# Designing a minibinder for a RelE/ParE family toxin

The target is a type II toxin-antitoxin system RelE/ParE family toxin from a Chloroflexota bacterium.

Target sequence: MIRFYKDLETGVQPARVWLDGLSSDDEPKKLAALAAVQHVLAVHGIDVCETEWGKNLGNSLYEFRVRHPAGAIRNMFPLPGQASKDLRMGAEPTKILLRIFFTTYGAGFLLLLSGYDKATDPSKGRQKREMKKAAEMAAKAKRGLRARQRDLARRALKK

Starting binder: SLEERFKEFLETELGVEDISDEKVRAFLREFKEYAQKKGPEKLDAEDYLDIFFKTAKERGIKFQGVFVEADVVEDLLEILVEAAYS

Predicted complex (target, then binder):
């Protein structure tokens, strides 16, 4: 199952904001990202890291890689009951080179942290900054979940 | 009841279909046994979630939906901690 990270102080979900921003810059990239998340990441989870679709970055940080347009993704990874044809498949040839950083809550939940369009800025310095920001989000999310569990356990013992 | 809350949660938030009250009771019993065996005070949040998914897999429970609501993990964790200490 997939969830967006939310900054508890601002209420901002950086990966969601980034995905929404793709439609204002380049709709084929947004369609590819959504298709990849729905058809590949949601089905295979962290097992994408055993393939070209993902990389384990260490410390429960993972990178999901989107390198194909939406129609190609849906064709390679069809879903039952999703036979609808995307009529916009014949749009402009666009270089798709997206990175979506995520972490896990155990084996069953994936938490989307942030996104990065490598086609727009392929520099290694930018990539390292984005990885560091994602790592900080992952650590903050894990600390928050641990704090919630400790509070719940404390309340349970008072009964 | 916790059983009723858990069934409602499975059906509404995780898209579990056609689950009987007996399957829900068996799930909670098996989950509680695993949590109690390890000691609920020794489990962190990810341990609770891993036991949950292990129990679901062993009982053949299939989840629906690609995206979950923002608070689903925290709400699930509340149910699981309550079950472990019940």
């Amino acid at each position: 199952m997939i969830r967006f990270y939310k900054d508890l102080e601002t209420g901002v979900q950086p990966a969601r904001v980034w995905l929404d921003g793709l439609s204002s810059d380049d709709e084929p990239k947004k369609l590819a990202a959504l298709a990849a998340v729905q058809h590949v990441l949601a089905v295979h989870g962290i097992d994408v890291c055993e393939t070209e679709w993902g990389k384990n970055l260490g410390n429960s940080l993972y990178e999901f890689r989107v390198r194909h347009p939406a129609g190609a993704i849906r064709n390679m990874f069809p879903l039952p009951g999703q036979a609808s044809k995307d009529l916009r498949m014949g749009a402009e040839p666009t270089k798709i080179l997206l990175r979506i950083f995520f972490t896990t809550y155990g084996a069953g939940f994936l938490l989307l942290l942030s996104g990065y369009d490598k086609a727009t800025d392929p520099s290694k310095g930018r990539q390292k900054r984005e990885m560091k920001k994602a790592a900080e989000m992952a650590a903050k999310a894990k600390r928050g979940l641990r704090a919630r569990q400790r509070d719940l356990a404390r309340r349970a013992l008072k009964k | 009841s916790l059983e009723e809350r858990f069934k409602e949660f499975l059906e509404t938030e995780l898209g579990v279909e056609d689950i009987s009250d007996e399957k829900v009771r068996a799930f909670l019993r098996e989950f509680k046994e695993y949590a109690q065996k390890k000691g609920p005070e020794k489990l962190d949040a990810e341990d609770y979630l891993d036991i949950f998914f292990k129990t679901a897999k062993e009982r053949g429970i299939k989840f629906q939906g690609v995206f979950v609501e923002a608070d689903v993990v925290e709400d699930l964790l509340e149910i699981l901690v309550e079950a472990a200490y019940s």

All structures and binding effects below are predicted by computation, not measured in a laboratory.

## 1. Position 70

Proline in place of the binder's Ala70 leaves predicted affinity about the same, so the starting design remains the running best. This loop position trades a backbone hydrogen bond to target Arg3 for packing against Lys6. Proline has no backbone NH to donate, but the new contact may compensate.

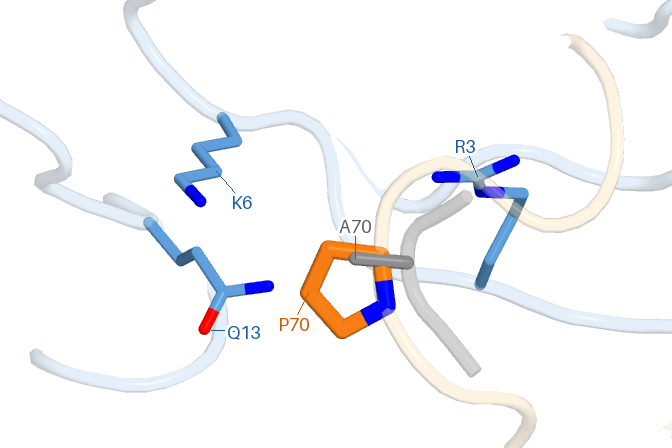
Proline in place of Ala70 near Arg3, Lys6 and Gln13, with the old side chain gray, the new one orange and target residues blue. Only one of the repeated predictions is pictured each time, with dashes for its possible hydrogen bonds; the text follows the consensus of the predictions, so the two can differ.

## 2. Positions 69, 71, 77 and 78

This mutant has phenylalanine in place of Glu69, asparagine in place of Asp71, valine in place of Leu77 and isoleucine in place of Glu78. The calculation strongly disfavors it and finds no reliable binding arrangement. In the running best, Leu77 rests against target Leu145, Gln149 and Leu152, and Glu78 pairs with Arg148. Shortening one and neutralizing the other could both hurt, though neither is tested alone.

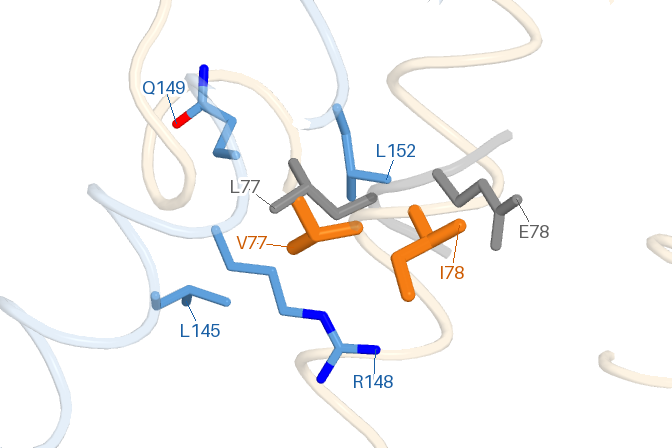
Valine in place of Leu77 and isoleucine in place of Glu78, with target Leu145, Arg148, Gln149 and Leu152.

## 3. Position 70

With aspartate in place of Ala70, predicted affinity is higher, and this mutant becomes the running best. The backbone hydrogen bond to target Arg3 survives, while the aspartate adds a salt bridge to Lys6 and a hydrogen bond to Gln13. A carboxylate appears to use polar partners that alanine cannot.

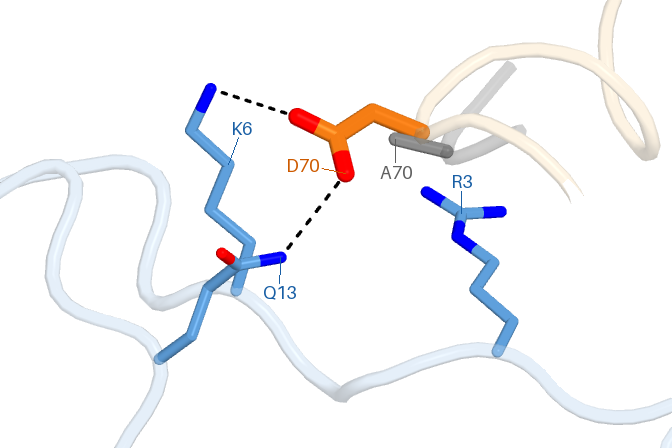
Aspartate in place of Ala70, with target Arg3, Lys6 and Gln13.

## 4. Positions 67, 69, 74 and 85

Valine in place of Phe67, tyrosines in place of Glu69 and Glu74, and phenylalanine in place of Tyr85 together have a strongly negative predicted effect. Valine loses the ring's packing against target Ile2, Phe4 and Val37. Position 74 exchanges its Arg3 salt bridge for packing elsewhere, and position 85 loses Ala153. Any of these losses may contribute.

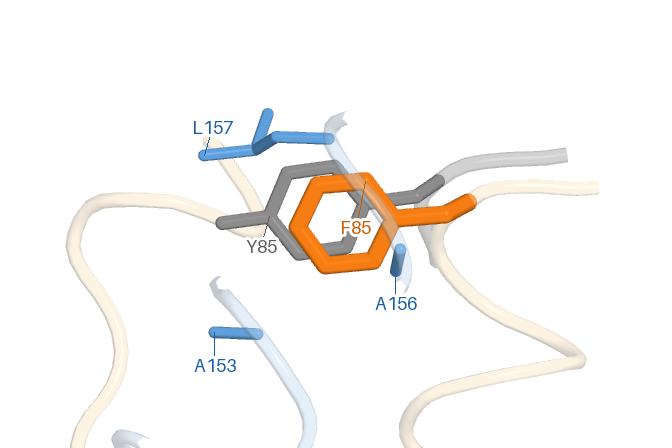
Phenylalanine in place of Tyr85, with target Ala153, Ala156 and Leu157.

## 5. Positions 66, 67, 74 and 81

The mutations are isoleucine in place of Val66, histidine in place of Phe67, glutamine in place of Glu74 and alanine in place of Val81. The modelled interface deteriorates sharply, leaving no trustworthy complex. Plausible causes include a more polar ring at the hydrophobic Phe67 site, loss of the charge facing target Arg3, and less bulk against Leu152.

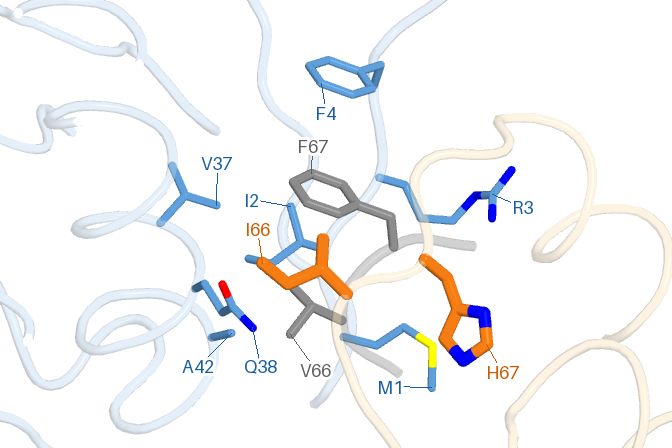
Isoleucine in place of Val66 and histidine in place of Phe67, with target residues including Ile2, Phe4, Val37 and Ala42.

## 6. Position 73

Glutamate in place of Val73, in binder helix 4, is disfavored by the calculation. It still contacts target Tyr105 and Phe109 and gains a salt bridge to Arg3, but binder Glu74 loses its own. The bridge merely changes hands, and a charge beside aromatic rings probably costs desolvation energy.

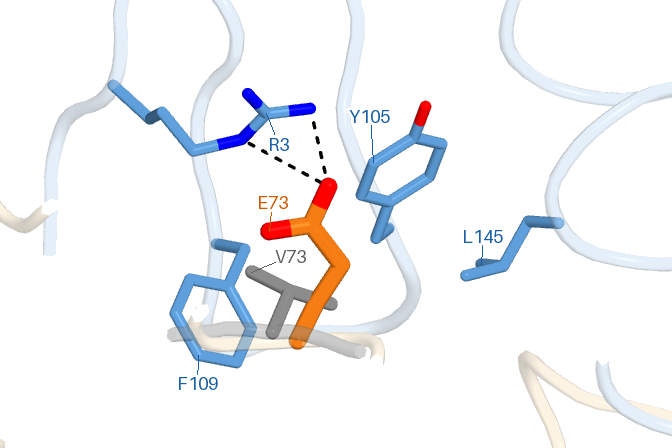
Glutamate in place of Val73, with target Arg3, Tyr105, Phe109 and Leu145.

## 7. Position 45

With isoleucine in place of Ala45, predicted affinity is much lower. Alanine, in binder helix 3, fits against target Leu145 and Gln149. Isoleucine contacts Leu145 and Arg146 instead, and neighboring binder Glu46 loses its hydrogen bond to the Gly106 backbone. The branched side chain seems too bulky here.

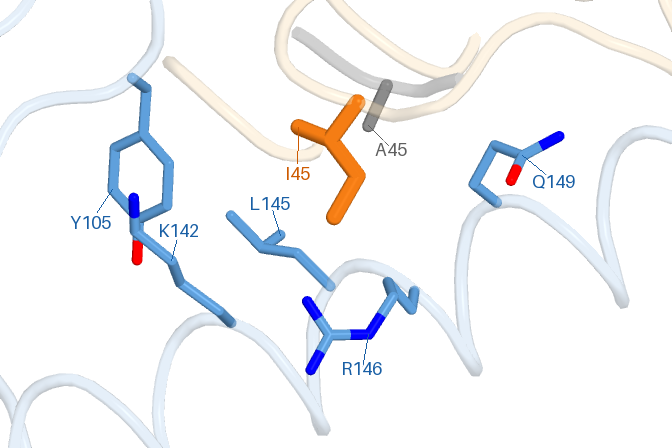
Isoleucine in place of Ala45, with target residues including Leu145, Arg146 and Gln149.

## 8. Position 82

Phenylalanine in place of Glu82 has an essentially neutral predicted effect and is not kept. The glutamate in helix 4 has no lasting target contact, whereas the ring lies against Leu152 and Ala156. Added contact does not guarantee a better design.

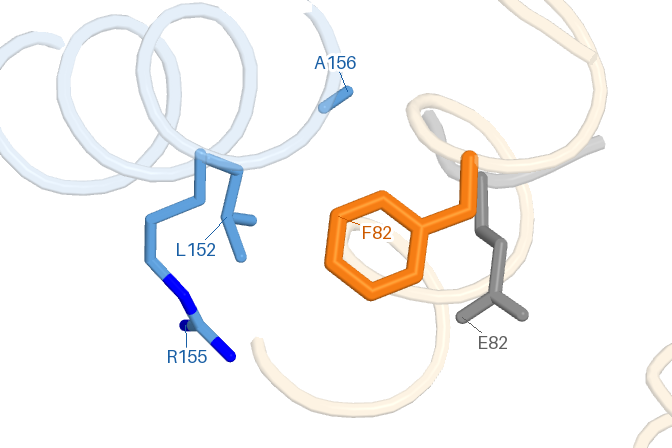
Phenylalanine in place of Glu82, with target Leu152, Arg155 and Ala156.

## 9. Positions 20, 44, 62 and 82

This mutant combines threonine in place of Ser20, glutamate in place of Asp44, glutamate in place of Lys62 and phenylalanine in place of Glu82. The calculation favors it, and all four mutations enter the running best. Phe82 lies against target Leu152, Arg155 and Ala156, while the other three, all in loops, make little or no target contact. Since Phe82 alone is neutral, the contacts do not readily explain the gain.

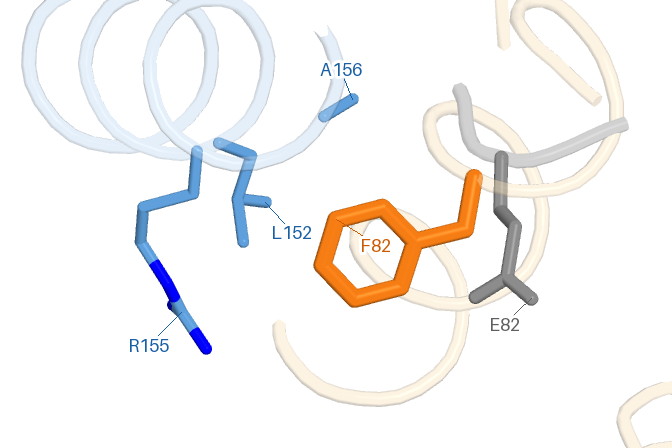
Phenylalanine in place of Glu82, shown beside target Leu152, Arg155 and Ala156.

## 10. Positions 53, 69 and 78

With threonine in place of Phe53, tryptophan in place of Glu69 and aspartate in place of Glu78, the predicted effect is strongly negative, and no dependable complex emerges. Threonine is probably too small to cover target Met1, Gly108 and Phe109 as Phe53 does. Aspartate may also fall short of Arg155, the current partner of Glu78. The individual effects cannot be separated.

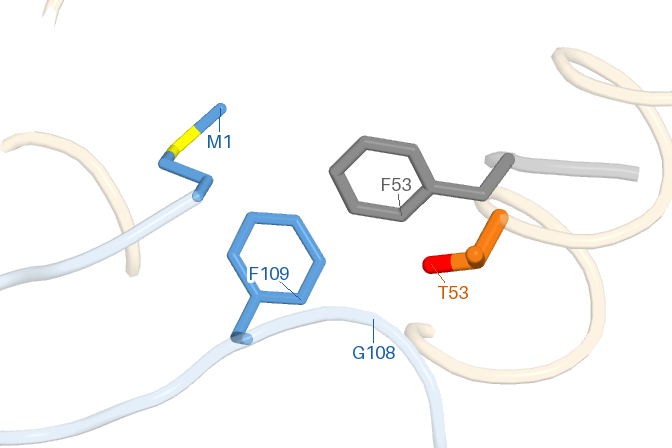
Threonine in place of Phe53, with target Met1, Gly108 and Phe109.

## 11. Position 14

Valine in place of Leu14, in binder helix 1, lowers predicted affinity. Both residues touch target Met1, but binder Val66 loses its packing against Ile2 and Ala42. The longer leucine may help support the binding loop.

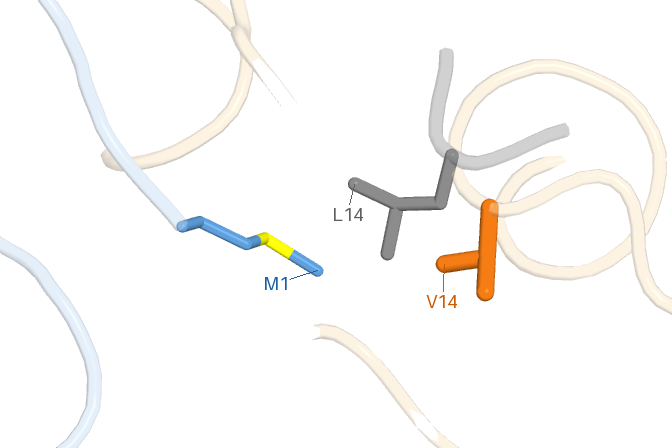
Valine in place of Leu14, with target Met1.

## 12. Position 50

Asparagine in place of Asp50 leaves the modelled interface about as good as before and is not adopted. Both helix 3 residues hydrogen-bond to the backbone of target Ala107, suggesting that this contact needs no charge.

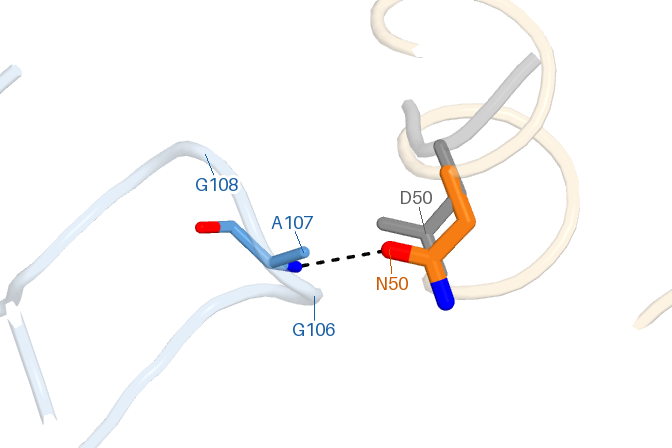
Asparagine in place of Asp50, with target Gly106, Ala107 and Gly108.

## 13. Position 77

Tryptophan in place of Leu77 is heavily disfavored by the calculation, which yields no credible bound structure. Leucine sits in helix 4 against target Leu145, Gln149 and Leu152, where an indole ring probably lacks room.

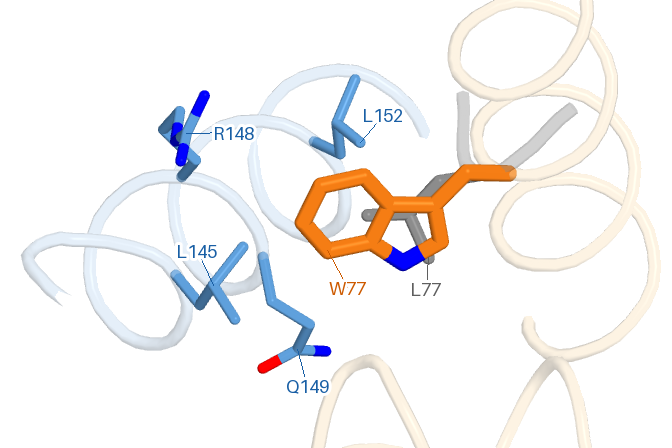
Tryptophan in place of Leu77, with target Leu145, Arg148, Gln149 and Leu152.

## 14. Position 63

With valine in place of Phe63, the modelled interface deteriorates. This loop residue still touches target Met1, so no lost partner explains the result. The smaller side chain may simply bury less of the methionine.

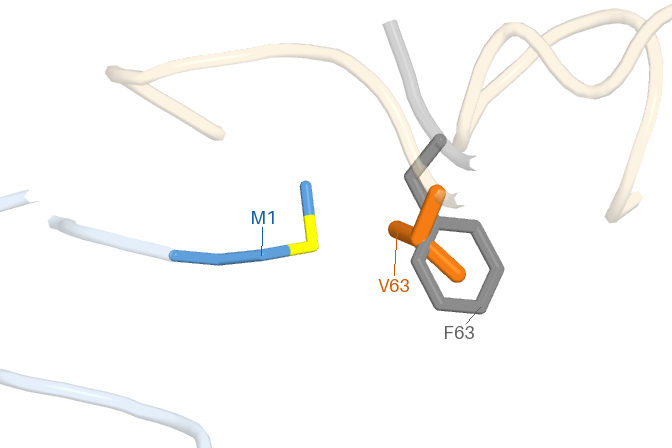
Valine in place of Phe63, with target Met1.

## 15. Position 50

Leucine in place of Asp50 has a negative predicted effect. It rests against target Gly106 but cannot form the hydrogen bond to Ala107, and binder Leu49 loses contact with Phe109. Given the tolerance for asparagine, hydrogen bonding appears to be what matters here.

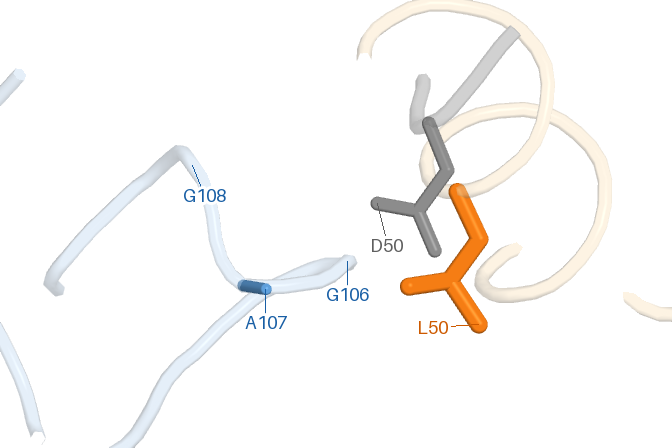
Leucine in place of Asp50, with target Gly106, Ala107 and Gly108.

## 16. Positions 45, 70, 74 and 85

This mutant has glycine in place of Ala45, glutamine in place of Asp70, aspartate in place of Glu74 and phenylalanine in place of Tyr85. Predicted affinity is far lower. Glycine only grazes target Leu145 and Gln149, glutamine gives up Lys6 and Gln13, and the salt bridge from position 74 moves from Arg3 to Arg148. Phe85 keeps the tyrosine's contacts, making the other three likelier causes.

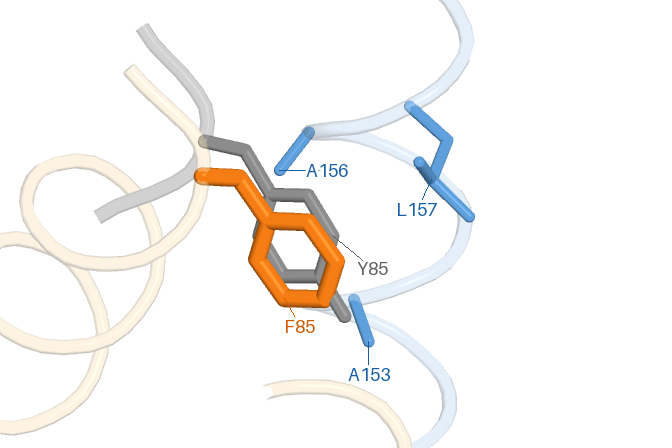
Phenylalanine in place of Tyr85, shown beside target Ala153, Ala156 and Leu157.

## 17. Positions 44, 50 and 70

With serine in place of Glu44, proline in place of Asp50 and serine in place of Asp70, the modelled interface deteriorates greatly. Position 44 remains peripheral, but Ser70 loses target Lys6 and Gln13, and Pro50 loses the Ala107 hydrogen bond. Proline may also distort helix 3, where binder Glu46 lets go of Tyr105 and Gly106.

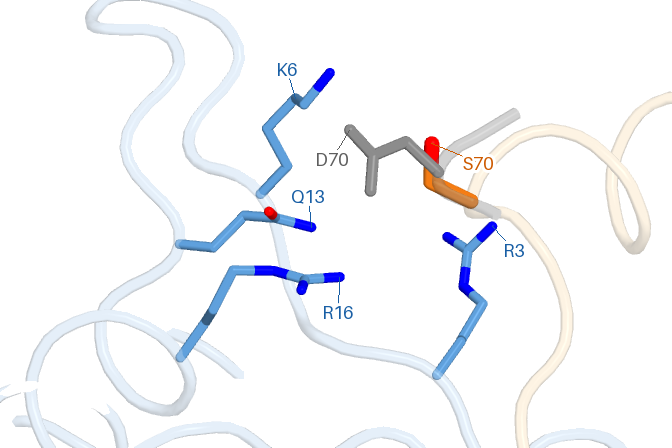
Serine in place of Asp70, with target Arg3, Lys6, Gln13 and Arg16.

## 18. Positions 46, 50 and 65

Aspartate in place of Glu46, asparagine in place of Asp50 and alanine in place of Gly65 together have a positive predicted effect, and all three join the running best. Asp46 loses packing against target Tyr105 but keeps the Gly106 hydrogen bond and Lys142 salt bridge. Asn50 retains the Ala107 bond and touches Gly106, while Ala65 brushes Met1 and may stiffen its loop. Asn50 alone is neutral, so the gain presumably involves one or both of the other mutations.

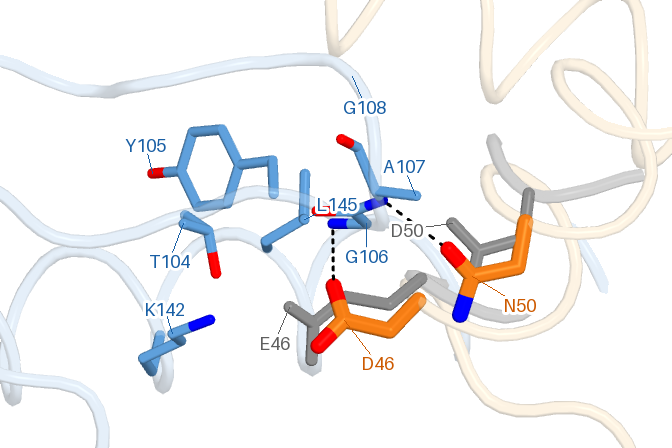
Aspartate in place of Glu46 and asparagine in place of Asp50, with target residues including Tyr105, Gly106, Ala107 and Lys142.

## What the target wants from a binder

The best design overall is mutant 18, which carries the mutations of mutants 3, 9 and 18. The calculation strongly favors it over the start and models its interface with confidence.

Final binder: SLEERFKEFLETELGVEDITDEKVRAFLREFKEYAQKKGPEKLEADDYLNIFFKTAKERGIEFQAVFVEDDVVEDLLEILVFAAYS

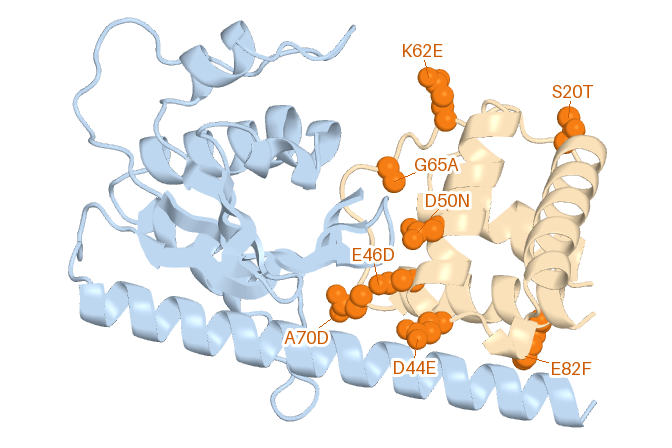
The final complex, with the target pale blue, the binder pale orange and side chains that differ from the start as orange spheres.

The predictions favor substantial hydrophobic side chains around target Met1, supplied by binder Leu14, Phe53 and Phe63. Binder Phe67 covers Ile2, Phe4 and Val37, flanked by Val66 and Val68, whose backbones pair with Ile2. The evidence for Phe53 and Phe67 comes only from combined mutations.

Against the target helix bearing Leu145 and Gln149, they favor a close fit, with alanine at binder position 45 and leucine at 77. Val81, Phe82 and Tyr85 extend the packing along that helix. Against target Tyr105 and Phe109, nonpolar valine is preferred to glutamate at position 73.

The favored polar contacts are specific: aspartate at 70 for target Lys6 and Gln13, and aspartate or asparagine at 50 for the Ala107 backbone. The better designs also keep acids at 46 and 74, facing Lys142 and Arg3.

The predictions argue against extra bulk at 45 or 77, smaller side chains around Met1, a negative charge at 73, and loss of hydrogen bonding at 50.